Student: The target is the transcription regulator ArsR related protein from Thermoplasma.

Target sequence: MSHYISIMESSCKVIKLRSPDLSDYEDREKIVESLASKVRLAILDLMVEYGEVCTCELVPALGLSQPTITIHLSKLYEAGIIEKREVKKFTFYHINPRYSGIVESVLRLR

Starting minibinder: SSESEYALFFALMELKYALIRRAKRNGNERLEEFAKQASEMLEDVEEDDDEESRILIELAKHVENFSDEQLEELFEAMKDFIESKKQ

Modelled complex:
Amino acid sequence: MSHYISIMESSCKVIKLRSPDLSDYEDREKIVESLASKVRLAILDLMVEYGEVCTCELVPALGLSQPTITIHLSKLYEAGIIEKREVKKFTFYHINPRYSGIVESVLRLR
Amino acid sequence: SSESEYALFFALMELKYALIRRAKRNGNERLEEFAKQASEMLEDVEEDDDEESRILIELAKHVENFSDEQLEELFEAMKDFIESKKQ
């Protein structure tokens, strides 16, 4: 069997795109999904303004029930967008500094 | 509204929020440092019904109208009061 290497000039070039591994994007997907809510964006906007917020203050600020607010906070927290600390019986949340840039960029959208 | 058992605690929170917003508006590092100290002091607040506590609570209702210097003075007064209760 003879081996022959031929380079042929082509009138049509096809560039194959790389094949991304979609699993590489799962964490980023969760982060972006956590931002896809007007309620969660409003919560984050309050955290930008006040630095951190107590769960007890979000109820009157948003006019939503505490269980509803807890669900929204849980989605942000599980995505790592916000961090929490407990002081006495109160829970305070603040934006994880790692994500403050993207949060503020999203809040500037018009 | 009913009497809050956390009245001084929330007064310190109001002051902290005012310090944070003013520090951001003015780029004032001293107010930012005070805001950090206010956050750390929340654990130390002891509620009681004395005259100085009532004065501090009343002043905190008006922090939006305070100058930067008045905010600093209120913070120092609140800090001194809270620290005095630890002794």

All structures and binding outcomes here are computed predictions, not measurements.

Is Y6->F/F9->Y, in the binder's first helix, favourable for binding?

Tutor: The starting design has no reliable pose, so the old contacts are unknown. The pair is predicted to be unfavourable. The variant has no dependable placement either, leaving the drop unexplained.

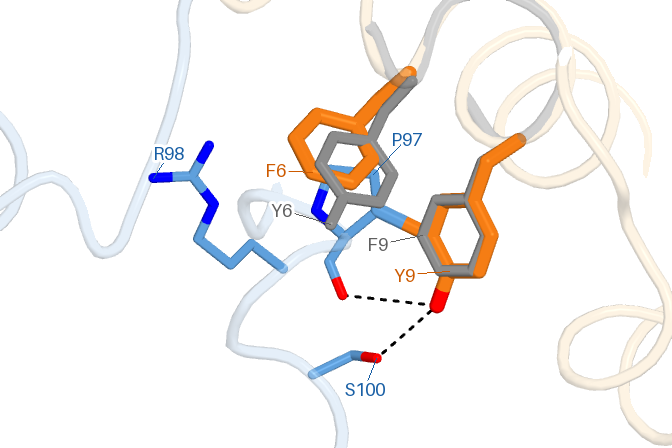
Y6->F/F9->Y near target P97, R98 and S100, with the old binder laid onto the new pose, old side chains gray, new ones orange and target residues blue. Throughout, dashed lines are the polar contacts of just the one model drawn; the discussion ignores those that don't recur across predictions.

Student: Is M13->R/K16->E, in the same helix, bad news?

Tutor: No, the prediction is neutral. The binder's position remains uncertain, and the starting design stays the parent.

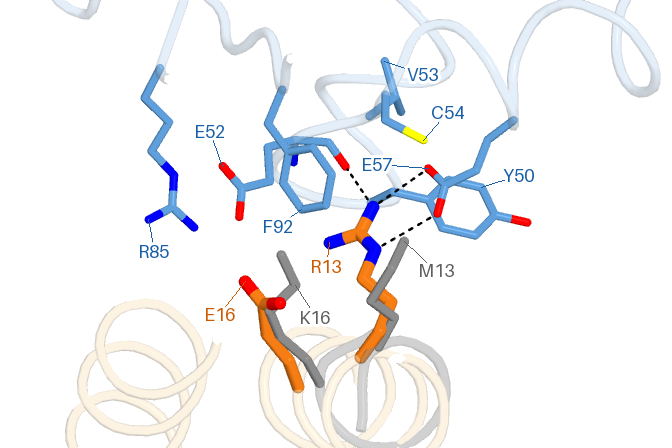
M13->R/K16->E near target Y50, E52, E57 and F92.

Student: What does M13->F/E43->D, spanning helices 1 and 2, do to the strength of the complex?

Tutor: It is predicted to weaken it. There are no trustworthy contacts, before or after, to say why.

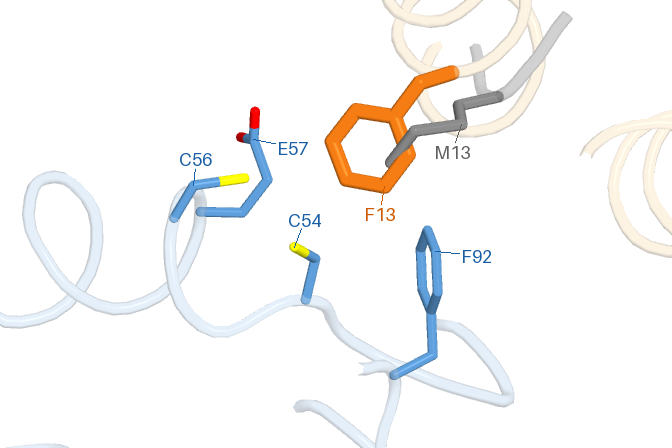
M13->F near target C54, C56, E57 and F92.

Student: Would F9->Y/E43->Y leave binding unaffected?

Tutor: No, predicted binding drops, again without a settled pose. Both variants containing F9->Y fare worse, but neither tests it alone.

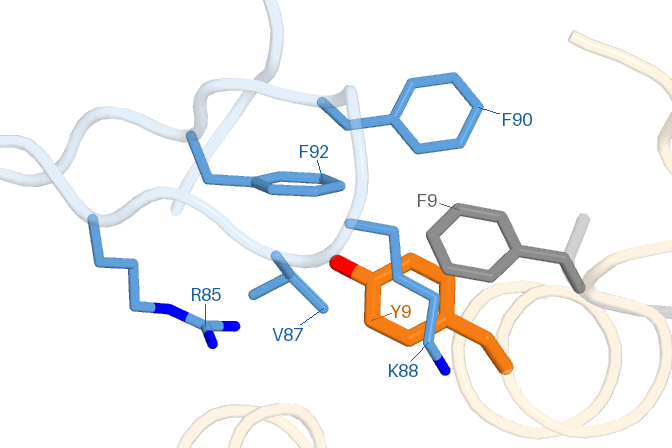
F9->Y near target V87, K88, F90 and F92.

Student: Where does Y17->N, in helix 1, land relative to the parent?

Tutor: Above it in predicted binding, so it becomes the parent. The binder now has a credible pose, with N17 resting against target Y50 and hydrogen bonding to target E57. A small amide can donate a hydrogen bond to a carboxylate, and may fit where the tyrosine ring is too bulky.

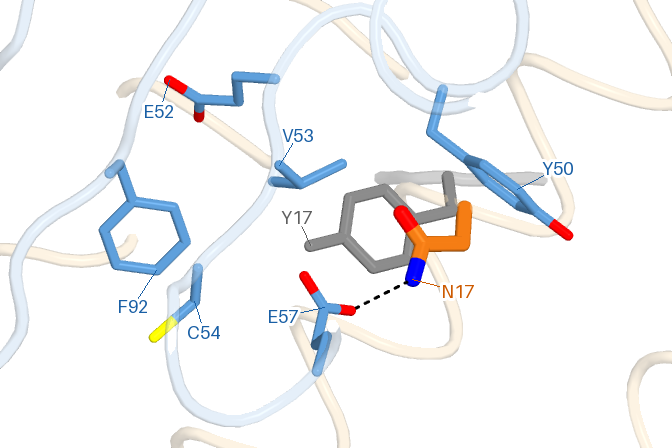
Y17->N near target Y50, E52 and E57.

Student: In helix 1, K16 hydrogen bonds to the backbone of target Y50 and E52, and I20 touches that Y50. Is K16->R/I20->V harmful or helpful?

Tutor: Helpful, by prediction, and both mutations carry forward. R16 keeps only the bond to Y50, which V20 still touches. Binder K24 trades packing against target E49 for a bond to its backbone, while binder S39 loses a hydrogen bond to target R85. The smaller valine may let the helix settle differently, but neither mutation can take sole credit.

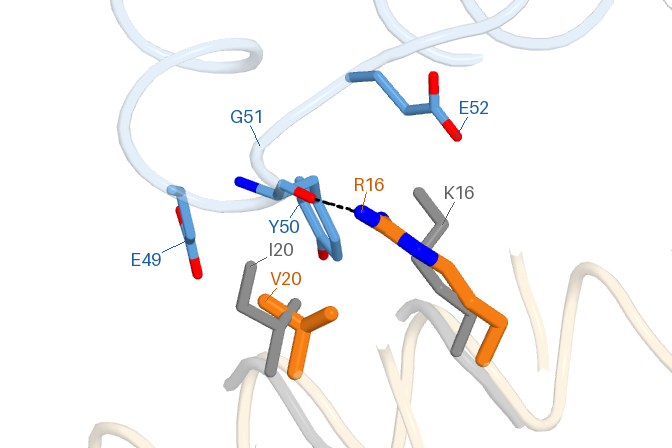
K16->R/I20->V near target E49, Y50, G51 and E52.

Student: Binder M13 lies against target E57 and F92. In helix 2, S39's backbone bonds to target R85, while E43 touches target V87 and bonds through its own backbone to target K88. Is M13->E/S39->Q/E43->D favourable?

Tutor: No, it is predicted to be strongly unfavourable, and no reliable pose remains. A carboxylate beside the target's acidic E57 and aromatic F92 is a plausible cause, though the other mutations may contribute.

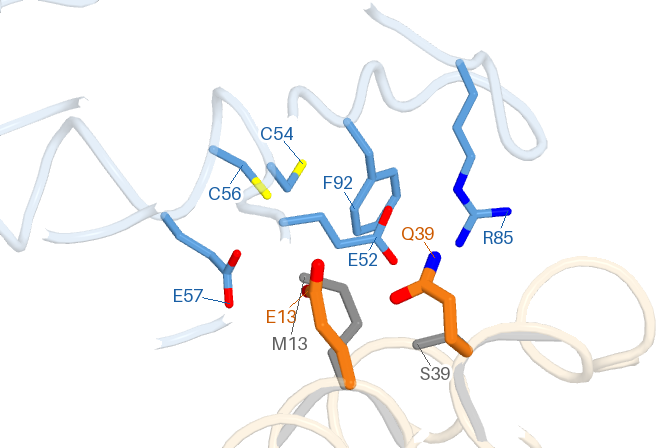
M13->E/S39->Q near target E57, R85 and F92, with the variant laid onto the parent's pose.

Student: Binder R16 bonds to target Y50's backbone, and binder E43 meets target V87 and K88. Is R16->Q/E43->N bad news?

Tutor: Yes, predicted binding suffers. N43 preserves the old contacts and binder S39 regains its bond to target R85, but Q16 bonds to target E52 instead of Y50. Losing that backbone bond, or a positive charge near an acidic patch, may be the cost.

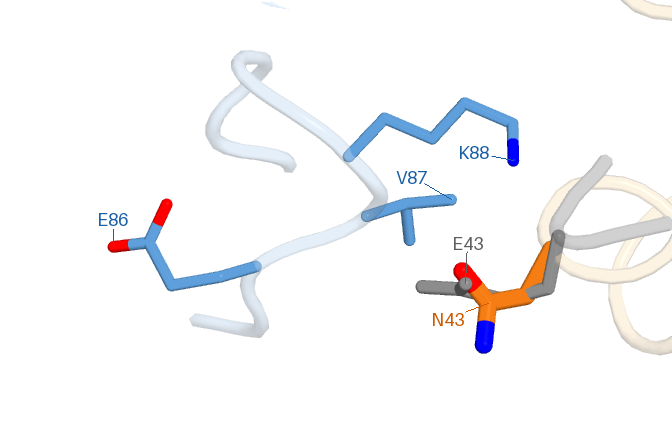
E43->N near target E86, V87 and K88.

Student: L42, in helix 2, leans on target F92. What does L42->M do to the strength of the complex?

Tutor: Nothing notable in the prediction, so leucine stays. Methionine meets the same ring, suggesting that these similarly sized hydrophobic side chains do the same job.

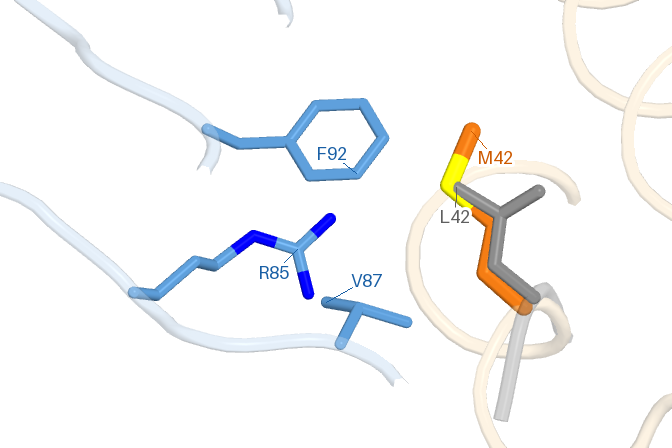
L42->M near target R85, V87 and F92.

Student: Binder Y6 rests on target K89 and F90, and binder L42 on target F92. Would Y6->I/L42->K leave binding unaffected?

Tutor: No, predicted binding falls sharply and the pose becomes uncertain. Removing a ring from beside F90 and putting a charge against F92 could each disrupt hydrophobic packing.

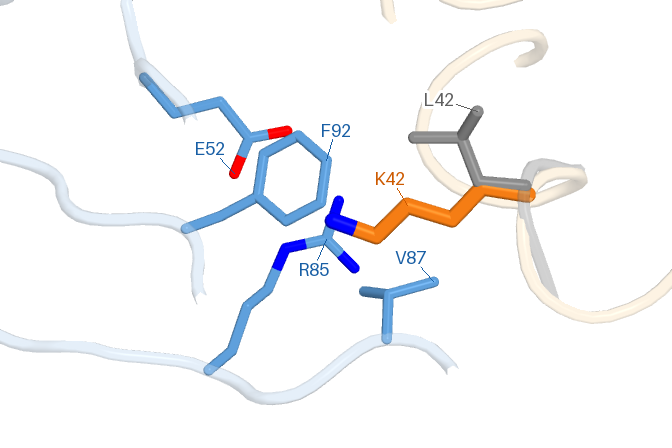
L42->K near target R85, V87 and F92, with the variant laid onto the parent's pose.

Student: L42->Y/S84->R changes that same leucine and a helix 4 serine with no lasting target contact. Where does this variant land?

Tutor: Above the parent in predicted binding, and it takes over. Y42 reaches target V87 as well as F92, while R84 makes no stable contact. The broader ring probably covers this patch better, although an indirect effect of R84 remains possible.

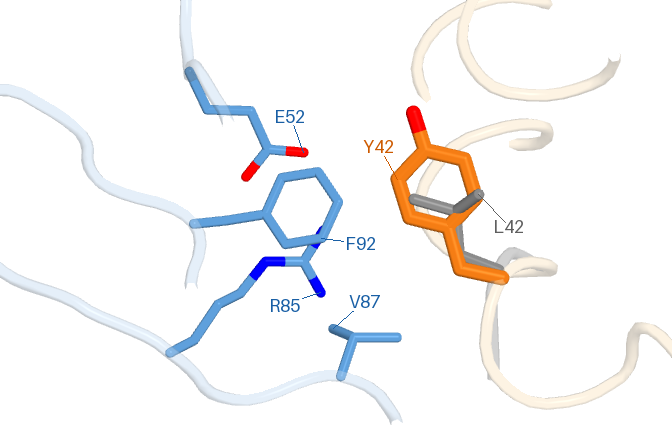
L42->Y near target E52, R85, V87 and F92.

Student: In helix 1, R16 bonds to the target backbone at Y50, and K24 does so at V48 and E49. Is R16->V/K24->M harmful or helpful?

Tutor: Very harmful, according to the prediction, with no dependable pose left. Neither new side chain can donate a hydrogen bond, so the helix likely loses its hold on that stretch of backbone.

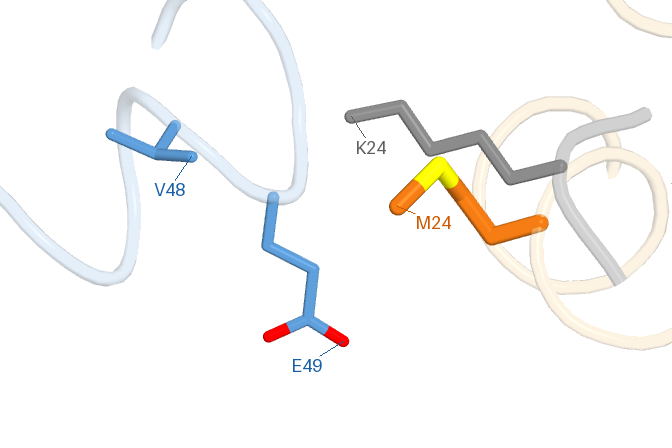
K24->M near target V48 and E49.

Student: Binder Y6 touches target K89 and F90, and binder M13 touches target E57 and F92. Is Y6->F/M13->T favourable?

Tutor: No, it is predicted to be unfavourable. F6 keeps its neighbours and adds target K88, whereas T13 retains only F92. Threonine's shorter reach and poorer fit in helices make it the likelier cause, but it isn't tested alone.

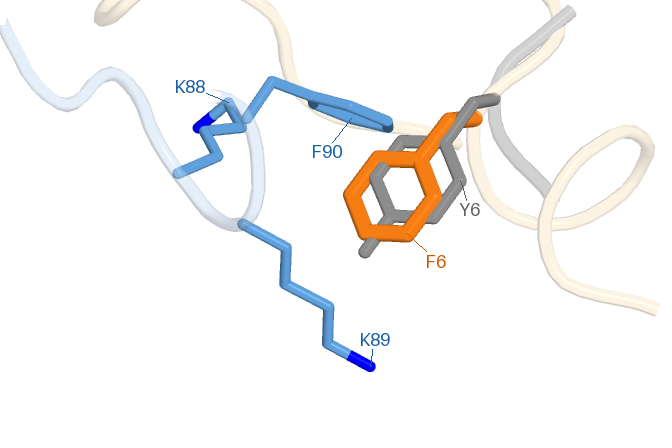
Y6->F near target K88, K89 and F90.

Student: Binder F9 nestles among target V87, K88, F90 and F92, and binder V20 sits on target Y50. Is F9->L/V20->E bad news?

Tutor: Yes, predicted binding suffers badly. L9 loses V87 and F92. E20 still touches Y50, but binder K24 now lies against target E49 without bonding to its backbone. Thinner packing and a new negative charge near E49 may both matter.

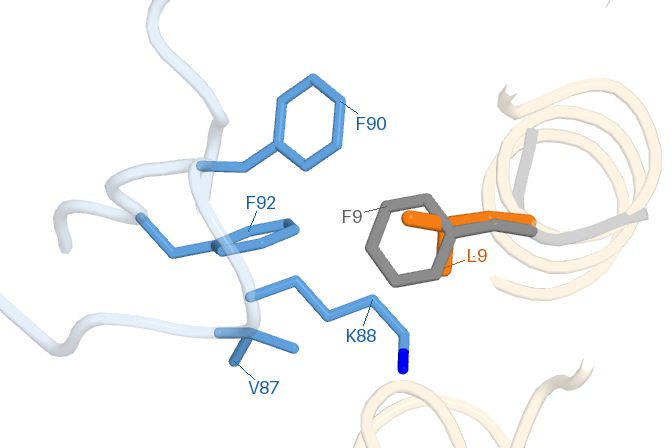
F9->L near target V87, K88, F90 and F92.

Student: F9->M/V45->T/I55->R replaces that phenylalanine, a loop valine whose backbone bonds to target K88, and a helix 3 isoleucine without persistent target contact. What does it do to the complex?

Tutor: It is predicted to strengthen it, giving a new parent. M9 keeps all of phenylalanine's partners, T45 keeps the backbone bond, and R55 finds no regular partner. Binder E43 gains a bond to target K88's backbone. Flexible methionine might permit a closer fit, but the mutations' contributions can't be separated.

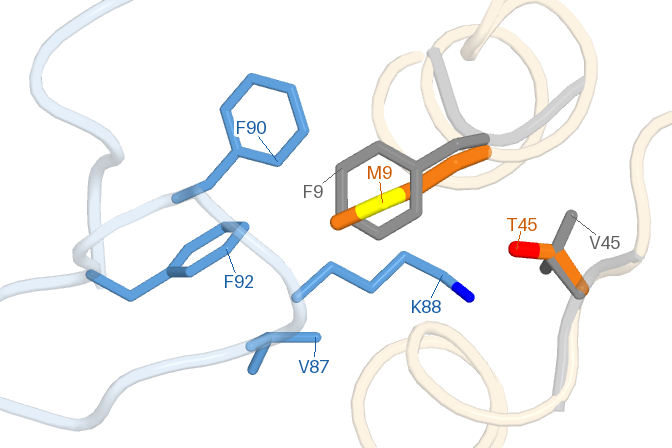
F9->M/V45->T near target V87, K88, F90 and F92.

Student: Binder Y6 now lies against target K88 and F90. Would Y6->R leave binding unaffected?

Tutor: No, predicted binding drops steeply, and this mutation alone makes the pose unreliable. A ring probably suits F90 and the hydrocarbon stem of K88, whereas arginine brings positive charge to a loop already bearing lysines.

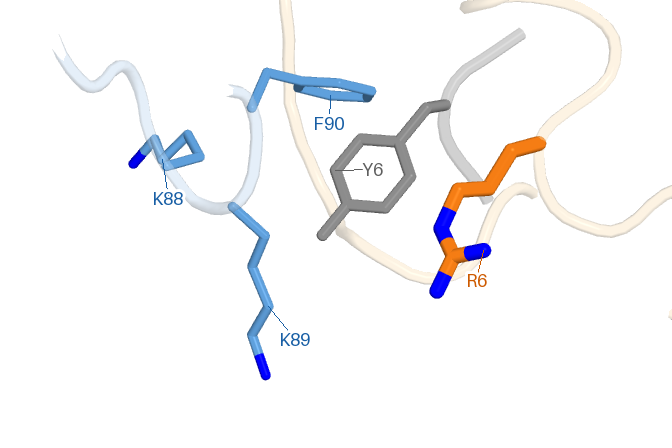
Y6->R near target K88, K89 and F90.

Student: Binder M9 contacts target V87, K88, F90 and F92, while binder E43 touches V87 and bonds to K88's backbone. Where does M9->F/E43->A land?

Tutor: On par in predicted binding, so the parent stays. F9 keeps those partners except V87, and A43 only bonds through its own backbone to K88. Unless the mutations offset each other, neither the methionine nor the glutamate side chain seems essential.

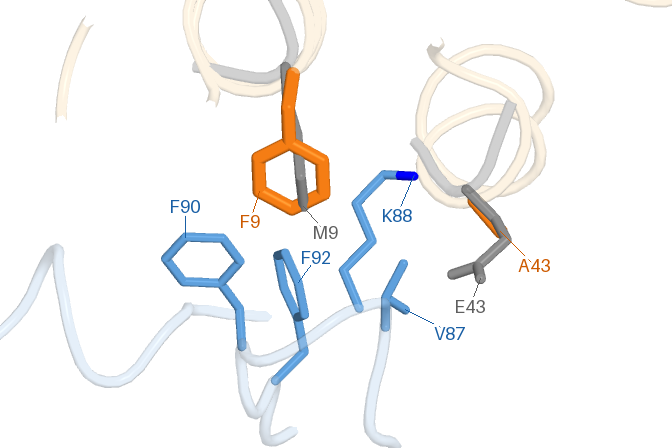
M9->F/E43->A near target V87, K88, F90 and F92.

Student: Which design is best overall?

Tutor: The one carrying F9->M/K16->R/Y17->N/I20->V/L42->Y/V45->T/I55->R/S84->R. It has a confidently modelled interface and is predicted to bind far better than the start.

Its sequence: SSESEYALMFALMELRNALVRRAKRNGNERLEEFAKQASEMYEDTEEDDDEESRRLIELAKHVENFSDEQLEELFEAMKDFIERKKQ

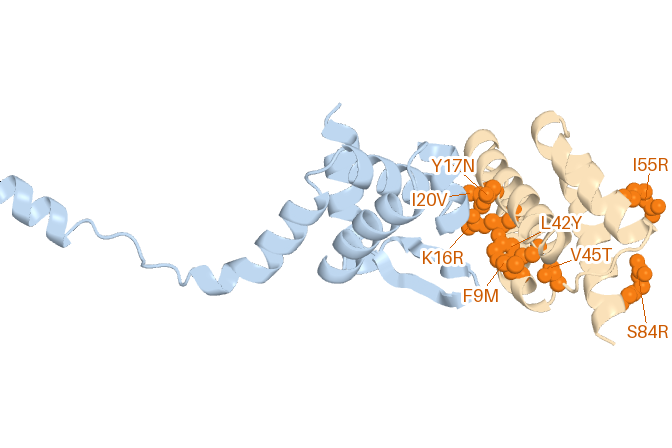
The final complex, with the target pale blue, the binder pale orange and side chains that differ from the start as orange spheres.

Student: What does this target want from a binder?

Tutor: The predictions favour hydrophobic cover over target V87, F90 and F92. On the binder, that means an aromatic ring at 6, methionine or phenylalanine at 9, methionine at 13 and probably tyrosine at 42. The binder's backbone at 39 and 45 adds bonds to target R85 and K88.

Around target V48 to E57, they favour hydrogen bond donors: asparagine at binder position 17, the clearest single gain, and long basic side chains at 16 and 24, with valine at 20 against target Y50. Binder F10 also touches target F90, and binder R21 forms a salt bridge with target E49, though neither is varied.

They argue against arginine at binder position 6 and tyrosine at 17. Less certainly, because the mutations come in combination, they disfavour acids at 13 or 20, lysine at 42, leucine at 9, and stripping the donors from 16 and 24.